User: The target is a methyltransferase domain-containing protein from Thermococci.

Target sequence: MYELYTLLAEYYDTIYRRRIERVKAEIDFVEEIFKEDAKREVRRVLDLACGTGIPTLELAERGYEVVGLDLHEEMLRVARRKAKERNLKIEFLQGDVLEIAFKNEFDAVTMFFSTIMYFDEEDLRKLFSKVAEALKPGGVFITDFPCWFYGGRDGPVVWNEQKGEEKLVIMDWREVEPAVQKLRFKRLVQILRPNGEVKAFLVDDELNIYTPREVRLLAEKYFEKVKIYGNLKRELSPNDMRYWIVGIAKSF

Starting minibinder: MRLSEDVVILAAKAFVGAYLRDPNDGTAAYVRLARFIYEDKFGLKFKDDEEFVEYIRKKYGVN

Here is the predicted structure of the unmutated complex.
């Protein structure tokens, strides 16, 4: 259990405020994929590793029937509170994305915000198999991840945010090992309260770097067709910094 | 989680550096937070944040 992520669950949206600012544009693009790539009408969506529900809630506000799944109950508690505050009815399930057992149930499955980087190749194959089983015929799988080969800012980078009367001061740095395609991401989070109390937390994650071609080659074994898009458009350009993989389930 | 010496030193250099490049109330908080973990890790006590800044500047060559 990653105690730092559980202890930081209440600060997640503050740390990722810029993601919240961009979520509408991201879901606009996702709806374009639903319209142009899916071979069925998309109404029921499974959002894997949904965290605090940033894209989950946006999908629900647009009228999709959304199920959010995440490993960490502390993240889901935040997501459920936000859904209640917005009067959104969303089913939130605690579970491991690698152990899902849905069969022919969803029009779309999503997994946002670089989550594939947490999975090595063996686990990624297992995930794709599980997702393909969960999809209805003609449904679509959508996942996104960044280009880490070109834009390496090893840090340290210092920045801050405010949550109520608490100030968060954050230092990010990373170590990249290109030949073995590993990235170690480190983040020191310090929280200063008005009474002078300080708490410090260290995030230390080992991540897997993937090229879009590698992900497509893996995914093609489980989906009828796999497409690669860049940034927020249904094409891939040479200088794109974020990739989207779209897997289209067999029609029958 | 206990921070390693390397992390604490990195933070002191980065936070003090950010303050020195753009001193204001926000970056002053960086100094205070770096000082907090530095004092805890190394068992040192500084008179104030300004003494800590000067110490880090001299010891590590921070701008």
């Amino acid at each position: 259990m990653y105690e730092l992520y559980t202890l930081l669950a209440e600060y997640y949206d503050t740390i990722y405020r810029r993601r919240i600012e961009r979520v509408k544009a991201e879901i606009d693009f996702v709806e374009e994929i639903f319209k142009e790539d899916a071979k069925r009408e998309v109404r029921r969506v499974l959002d894997l590793a949904c965290g605090t529900g940033i894209p989950t809630l946006e999908l629900a506000e647009r009228g999709y029937e959304v199920v959010g799944l995440d490993l960490h109950e502390e993240m889901l508690r935040v997501a459920r509170r936000k859904a209640k505050e917005r009067n959104l009815k969303i089913e939130f399930l605690q579970g491991d994305v690698l152990e899902i057992a849905f069969k022919n149930e969803f029009d779309a499955v999503t997994m946002f915000f670089s989550t594939i980087m947490y999975f090595d190749e063996e686990d990624l194959r297992k995930l794709f198999s599980k997702v393909a089983e969960a999809l209805k015929p003609g449904g679509v799988f959508i996942t996104d991840f960044p280009c880490w080969f070109y834009g390496g800012r090893d840090g340290p980078v210092v920045w801050n945010e405010q949550k109520g009367e608490e100030k968060l001061v954050i230092m990010d740095w990373r170590e990249v090992e290109p030949a073995v395609q590993k990235l170690r991401f480190k983040r020191l989070v310090q929280i200063l309260r008005p009474n002078g109390e300080v708490k410090a937390f260290l995030v230390d994650d080992e991540l897997n770097i993937y090229t879009p071609r590698e992900v497509r080659l893996l995914a093609e074994k489980y989906f009828e067709k796999v497409k690669i898009y860049g940034n927020l458009k249904r094409e891939l350009s040479p200088n794109d910094m974020r990739y989207w993989i779209v897997g289209i389930a067999k029609s029958f | 989680m206990r921070l390693s010496e390397d992390v604490v030193i990195l933070a002191a250099k980065a936070f003090v550096g950010a303050y020195l490049r753009d001193p204001n109330d926000g970056t002053a908080a960086y100094v205070r937070l770096a000082r907090f973990i530095y004092e805890d890790k190394f068992g040192l006590k500084f008179k104030d944040d300004e003494e800590f800044v000067e110490y880090i500047r001299k010891k590590y060559g921070v701008n």

All structures and binding outcomes here are computed predictions, not measurements.

The first change is L10Y, in the binder's first helix. The start has no reliable pose, so L10 has no clear partners. What happens?

Advisor: Predicted affinity is lower, and the start remains the current lead. The variant cannot be placed reliably either, so contacts do not explain the drop.

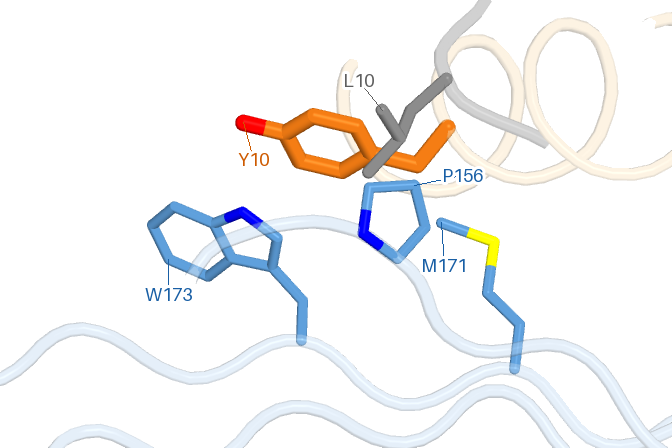
L10Y near target P156, M171 and W173, with the old side chain gray, the new one orange and target residues blue. Each close-up shows one of several predicted models, with close polar atoms joined by dashes; a bond that most other predictions lack is treated as absent in the text.

User: What about Y30L, in the second helix, where the tyrosine's partners are equally uncertain?

Advisor: It is predicted to bind worse, so Y30 stays. The pose is still unsettled, leaving the cause open.

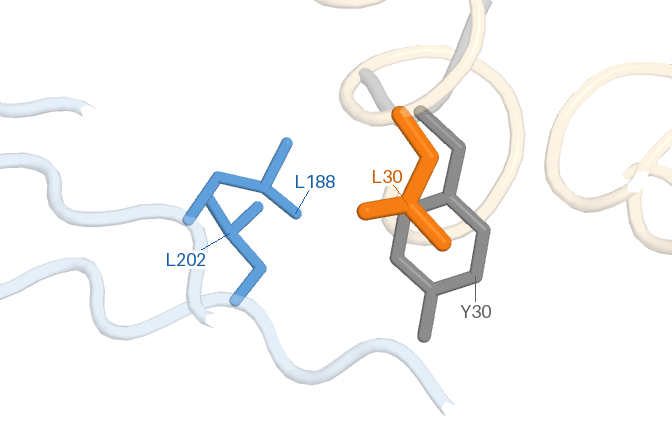
Y30L near target L188 and L202, with the old binder laid onto the new pose.

User: And G26D, at a second-helix glycine with no defined contacts?

Advisor: Predicted affinity is higher, making this the current lead. The binder now has a defined pose, with D26 forming a salt bridge to target K167. That charge pair, impossible for glycine, probably helps locate the helix.

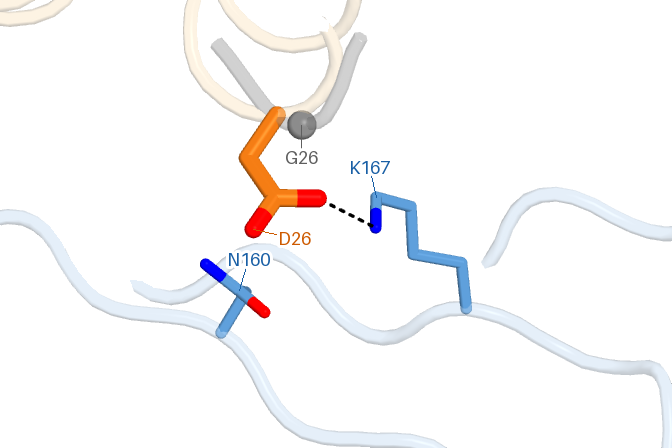
G26D with target N160 and K167.

User: In this pose, binder Y30 lies against target V158, N160 and V169 and hydrogen-bonds to N160. What does Y30T do?

Advisor: Predicted affinity is much lower, and the pose becomes uncertain. Threonine has a hydroxyl, but is probably too short to reach N160 or cover the valines as the ring does.

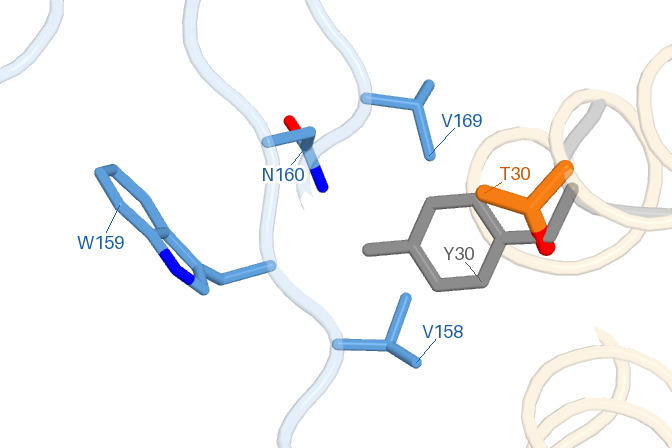
Y30T laid onto the earlier pose, beside target V158, W159, N160 and V169.

User: Binder M1, in a loop, touches target A200, while F15 in the first helix meets target V158, V169 and M171. How does M1R/F15V fare?

Advisor: It is predicted to bind far worse, with no dependable placement. Valine may fill too little space, or arginine may suit its nonpolar neighbor poorly; the pair cannot separate these explanations.

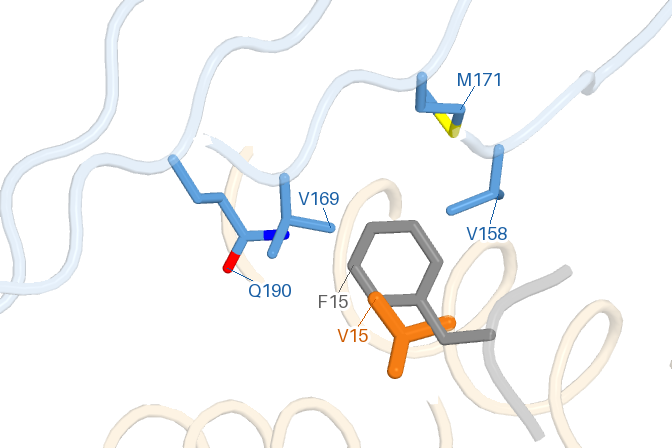
F15V with target V158, V169, M171 and Q190.

User: A11, in the binder's first helix, rests on target M171. What happens with A11W?

Advisor: Predicted affinity falls sharply, and no clear pose emerges. Alanine likely lets the helix sit close to M171, leaving no room for tryptophan.

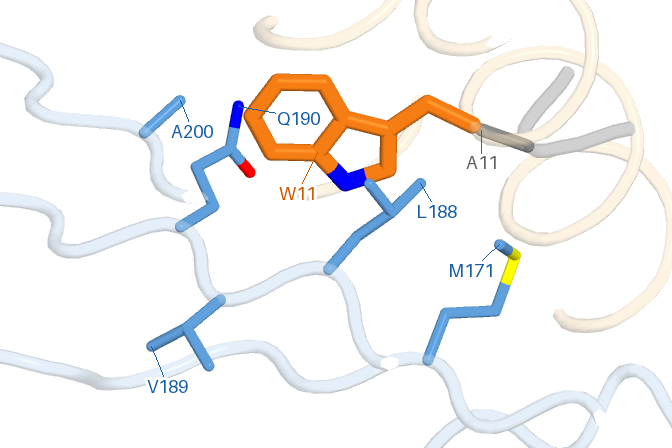
A11W with target M171, L188, Q190 and A200.

User: How about Y30N, replacing the ring that covers target V158, N160 and V169?

Advisor: This variant is predicted to bind much worse and has no settled pose. Asparagine can form hydrogen bonds but, like leucine and threonine, lacks tyrosine's reach and broad face, which appear to matter here.

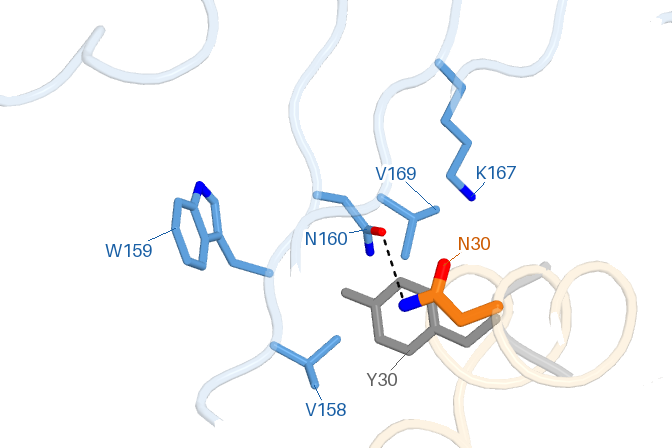
Y30N with target V158, N160 and V169.

User: What does F15Q do to the site where the binder's phenylalanine meets target V158, V169 and M171?

Advisor: Predicted affinity is much higher, and F15Q/G26D becomes the current lead. Q15 keeps contact with V158 and hydrogen-bonds to target Q190. Elsewhere, binder V7 gains target L188, D26 gains N160, and Y30 gains W159. The amide probably gives Q190 a polar partner that phenylalanine cannot, letting both helices settle against the strands.

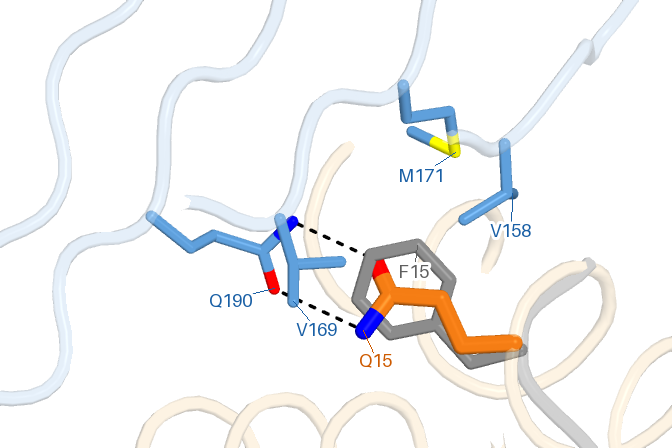
F15Q with target V158, V169, M171 and Q190.

User: On the binder's second helix, L33 touches target V169, Q190, L192 and V198, and F36 touches V198. What about L33Y/F36Y?

Advisor: Predicted affinity is about the same, so the current lead stands. Y33 keeps those partners, adds target K167 and I191, and hydrogen-bonds to the K167 backbone. Y36 reaches target E197 as well as V198. The cost of accommodating larger, more polar groups may offset the added contacts.

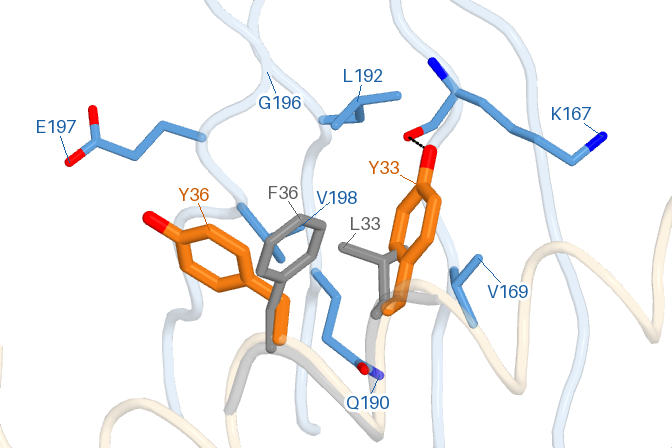
L33Y/F36Y with target K167, V169, Q190, L192, E197 and V198.

User: L33N/A34H changes that same leucine and its neighbor, which only grazes target Q190. What is the result?

Advisor: The pair is predicted to bind far worse, and its placement is unreliable. Asparagine may suit the largely hydrophobic patch poorly, or histidine may crowd Q190. Neither can be blamed individually.

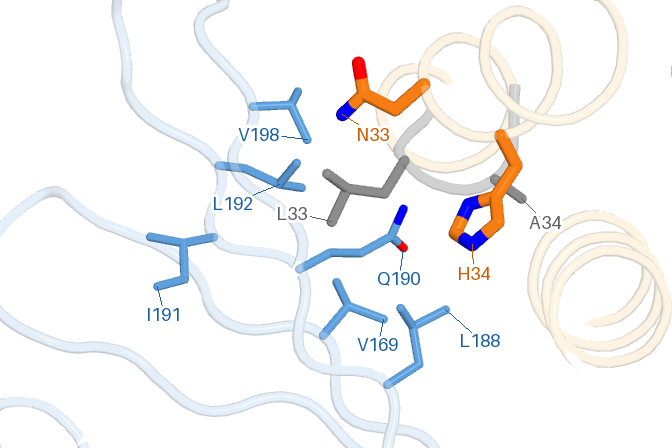
L33N/A34H with target V169, Q190, L192 and V198.

User: And A11Y, at the alanine facing target M171?

Advisor: Predicted affinity is far lower, with no trustworthy pose. As with tryptophan, the ring is probably too large for the gap.

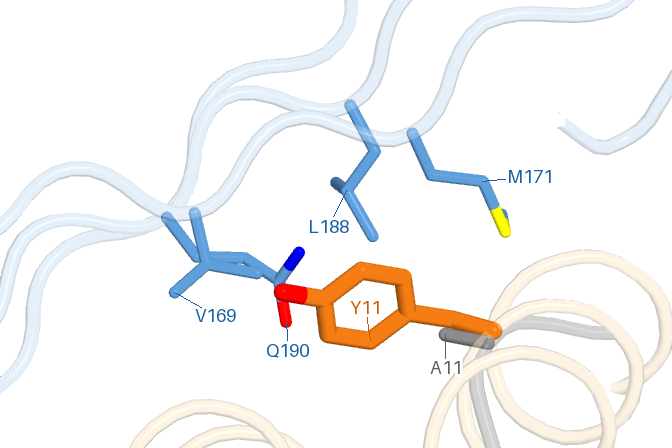
A11Y laid onto the earlier pose, beside target V169, M171, L188 and Q190.

User: Binder L10 now sits against target P156, M171 and W173. How does L10K compare?

Advisor: Predicted binding is essentially unchanged, and L10 is kept. K10 touches M171 and W173 but not P156. Its hydrocarbon stem may stand in for leucine, fitting where the rigid tyrosine ring might not.

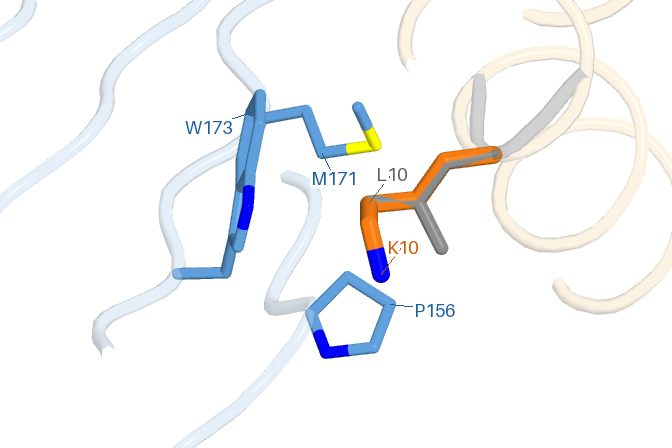
L10K with target P156, M171 and W173.

User: Binder A11 contacts target M171, while D26 touches target N160 and pairs with K167. What does A11M/D26L do?

Advisor: It is predicted to bind much worse and loses its defined pose. Leucine cannot make the salt bridge, and methionine adds bulk at an apparently tight spot. Either or both could be responsible.

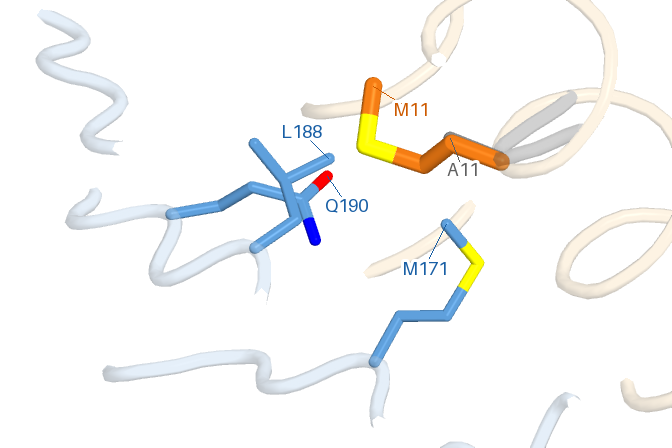
A11M laid onto the earlier pose, beside target M171, L188 and Q190.

User: Binder Q15 touches target V158 and hydrogen-bonds to Q190, while D25 in the second helix just brushes target K167. What about Q15L/D25Q?

Advisor: Predicted affinity drops steeply. L15 retains V158 without the hydrogen bond, and Q25 has no consistent partner. Binder M1 gains target L202, but the contacts of V7 with L188, D26 with N160 and Y30 with W159 disappear. Those arrived with Q15, which suggests its loss matters, though D25Q may contribute.

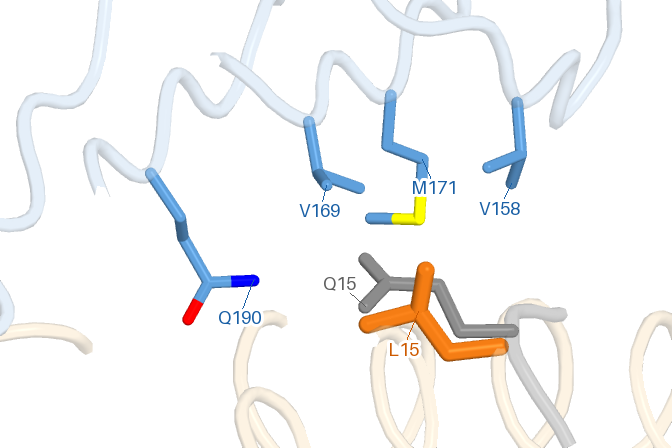
Q15L with target V158, V169, M171 and Q190.

User: Binder M1 lies against target K199 and A200, and V7 in the first helix against target W173 and L188. How does M1Y/V7L do?

Advisor: It is predicted to bind far worse. Y1 keeps its neighbors and hydrogen-bonds to the backbone of target V198, and binder I37 gains target Q190. However, L7 trades W173 and L188 for L202. Leaving that hydrophobic patch may outweigh the gains, although neither change is isolated.

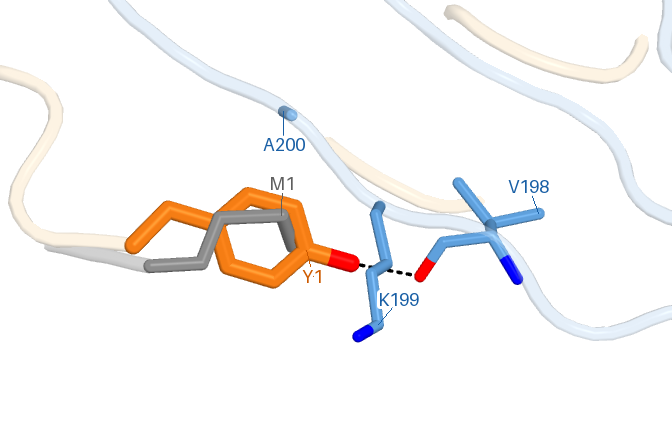
M1Y with target V198, K199 and A200.

User: What about L33V/F36V, where the leucine meets target V169, Q190, L192 and V198, and the phenylalanine meets V198?

Advisor: This variant is predicted to bind better and becomes the current lead. Both valines keep the old partners, and binder R32 now reaches target L192. Smaller hydrophobic side chains may let the helix approach more closely, with the credit belonging to the pair.

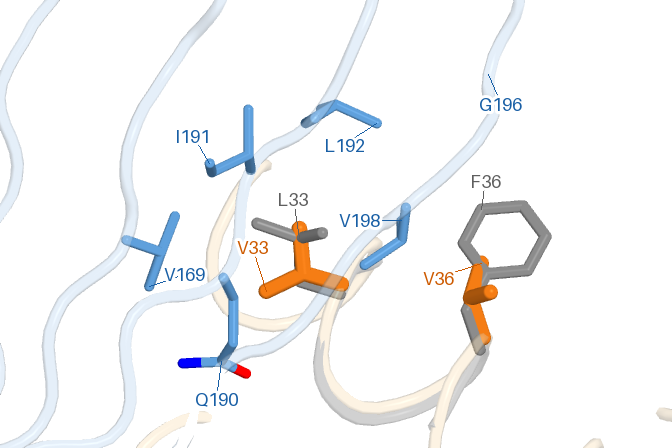
L33V/F36V with target V169, Q190, L192 and V198.

User: And Q15V, replacing the glutamine that touches target V158 and bonds to Q190?

Advisor: Predicted affinity is much lower, so Q15 stays. V15 still meets V158, but the hydrogen bond is gone, and binder V7, D26 and R32 lose target L188, N160 and L192, respectively. This single change supports the idea that glutamine's reach and polar tip help seat the wider interface.

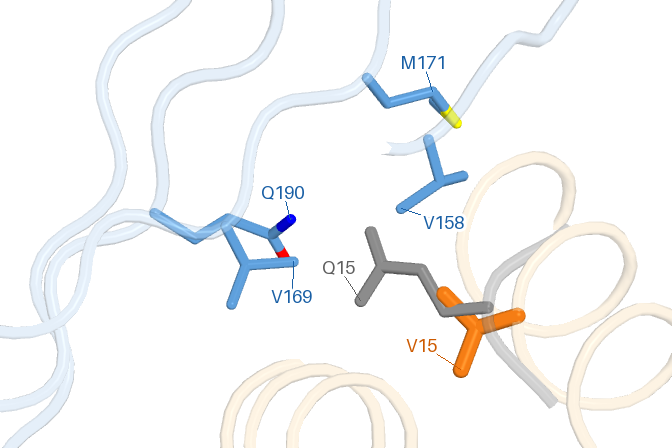
Q15V with target V158, V169, M171 and Q190.

User: Which design ranks best overall?

Advisor: F15Q/G26D/L33V/F36V, which is predicted to bind far better than the start and has a confidently modelled interface.

Final sequence: MRLSEDVVILAAKAQVGAYLRDPNDDTAAYVRVARVIYEDKFGLKFKDDEEFVEYIRKKYGVN

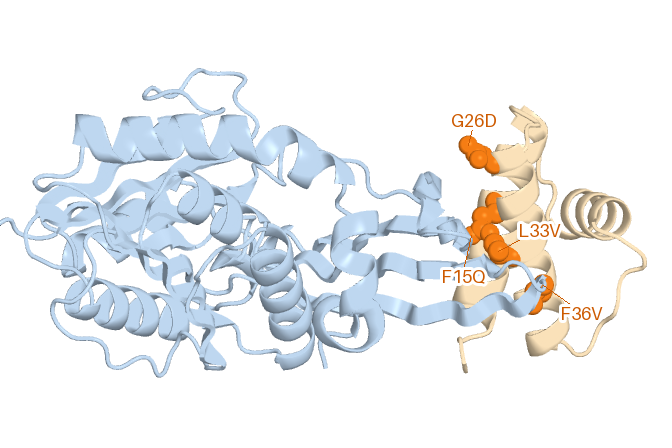
The final complex, with the target pale blue, the binder pale orange and side chains that differ from the start as orange spheres.

User: What does this target want from a binder?

Advisor: The predictions favor two helices lying against the target's largely hydrophobic strands, positioned by polar contacts. On the binder, that means glutamine at 15 to hydrogen-bond with target Q190, aspartate at 26 to pair with K167, and tyrosine at 30 to cover V158, W159 and V169 while bonding to N160.

Around these, they favor compact nonpolar side chains: alanine at 11 against target M171, and valines together at 33 and 36 on the patch formed by V169, L192 and V198. Valine at 7, against target W173 and L188, looks worth keeping, though the evidence is a paired change. Position 10 accepts leucine or lysine.

They argue against bulk at 11, nonpolar replacements at 15 and shorter side chains at 30, and more tentatively against tyrosine at 10 or a small polar residue at 33. Extra contacts alone do not ensure higher predicted affinity.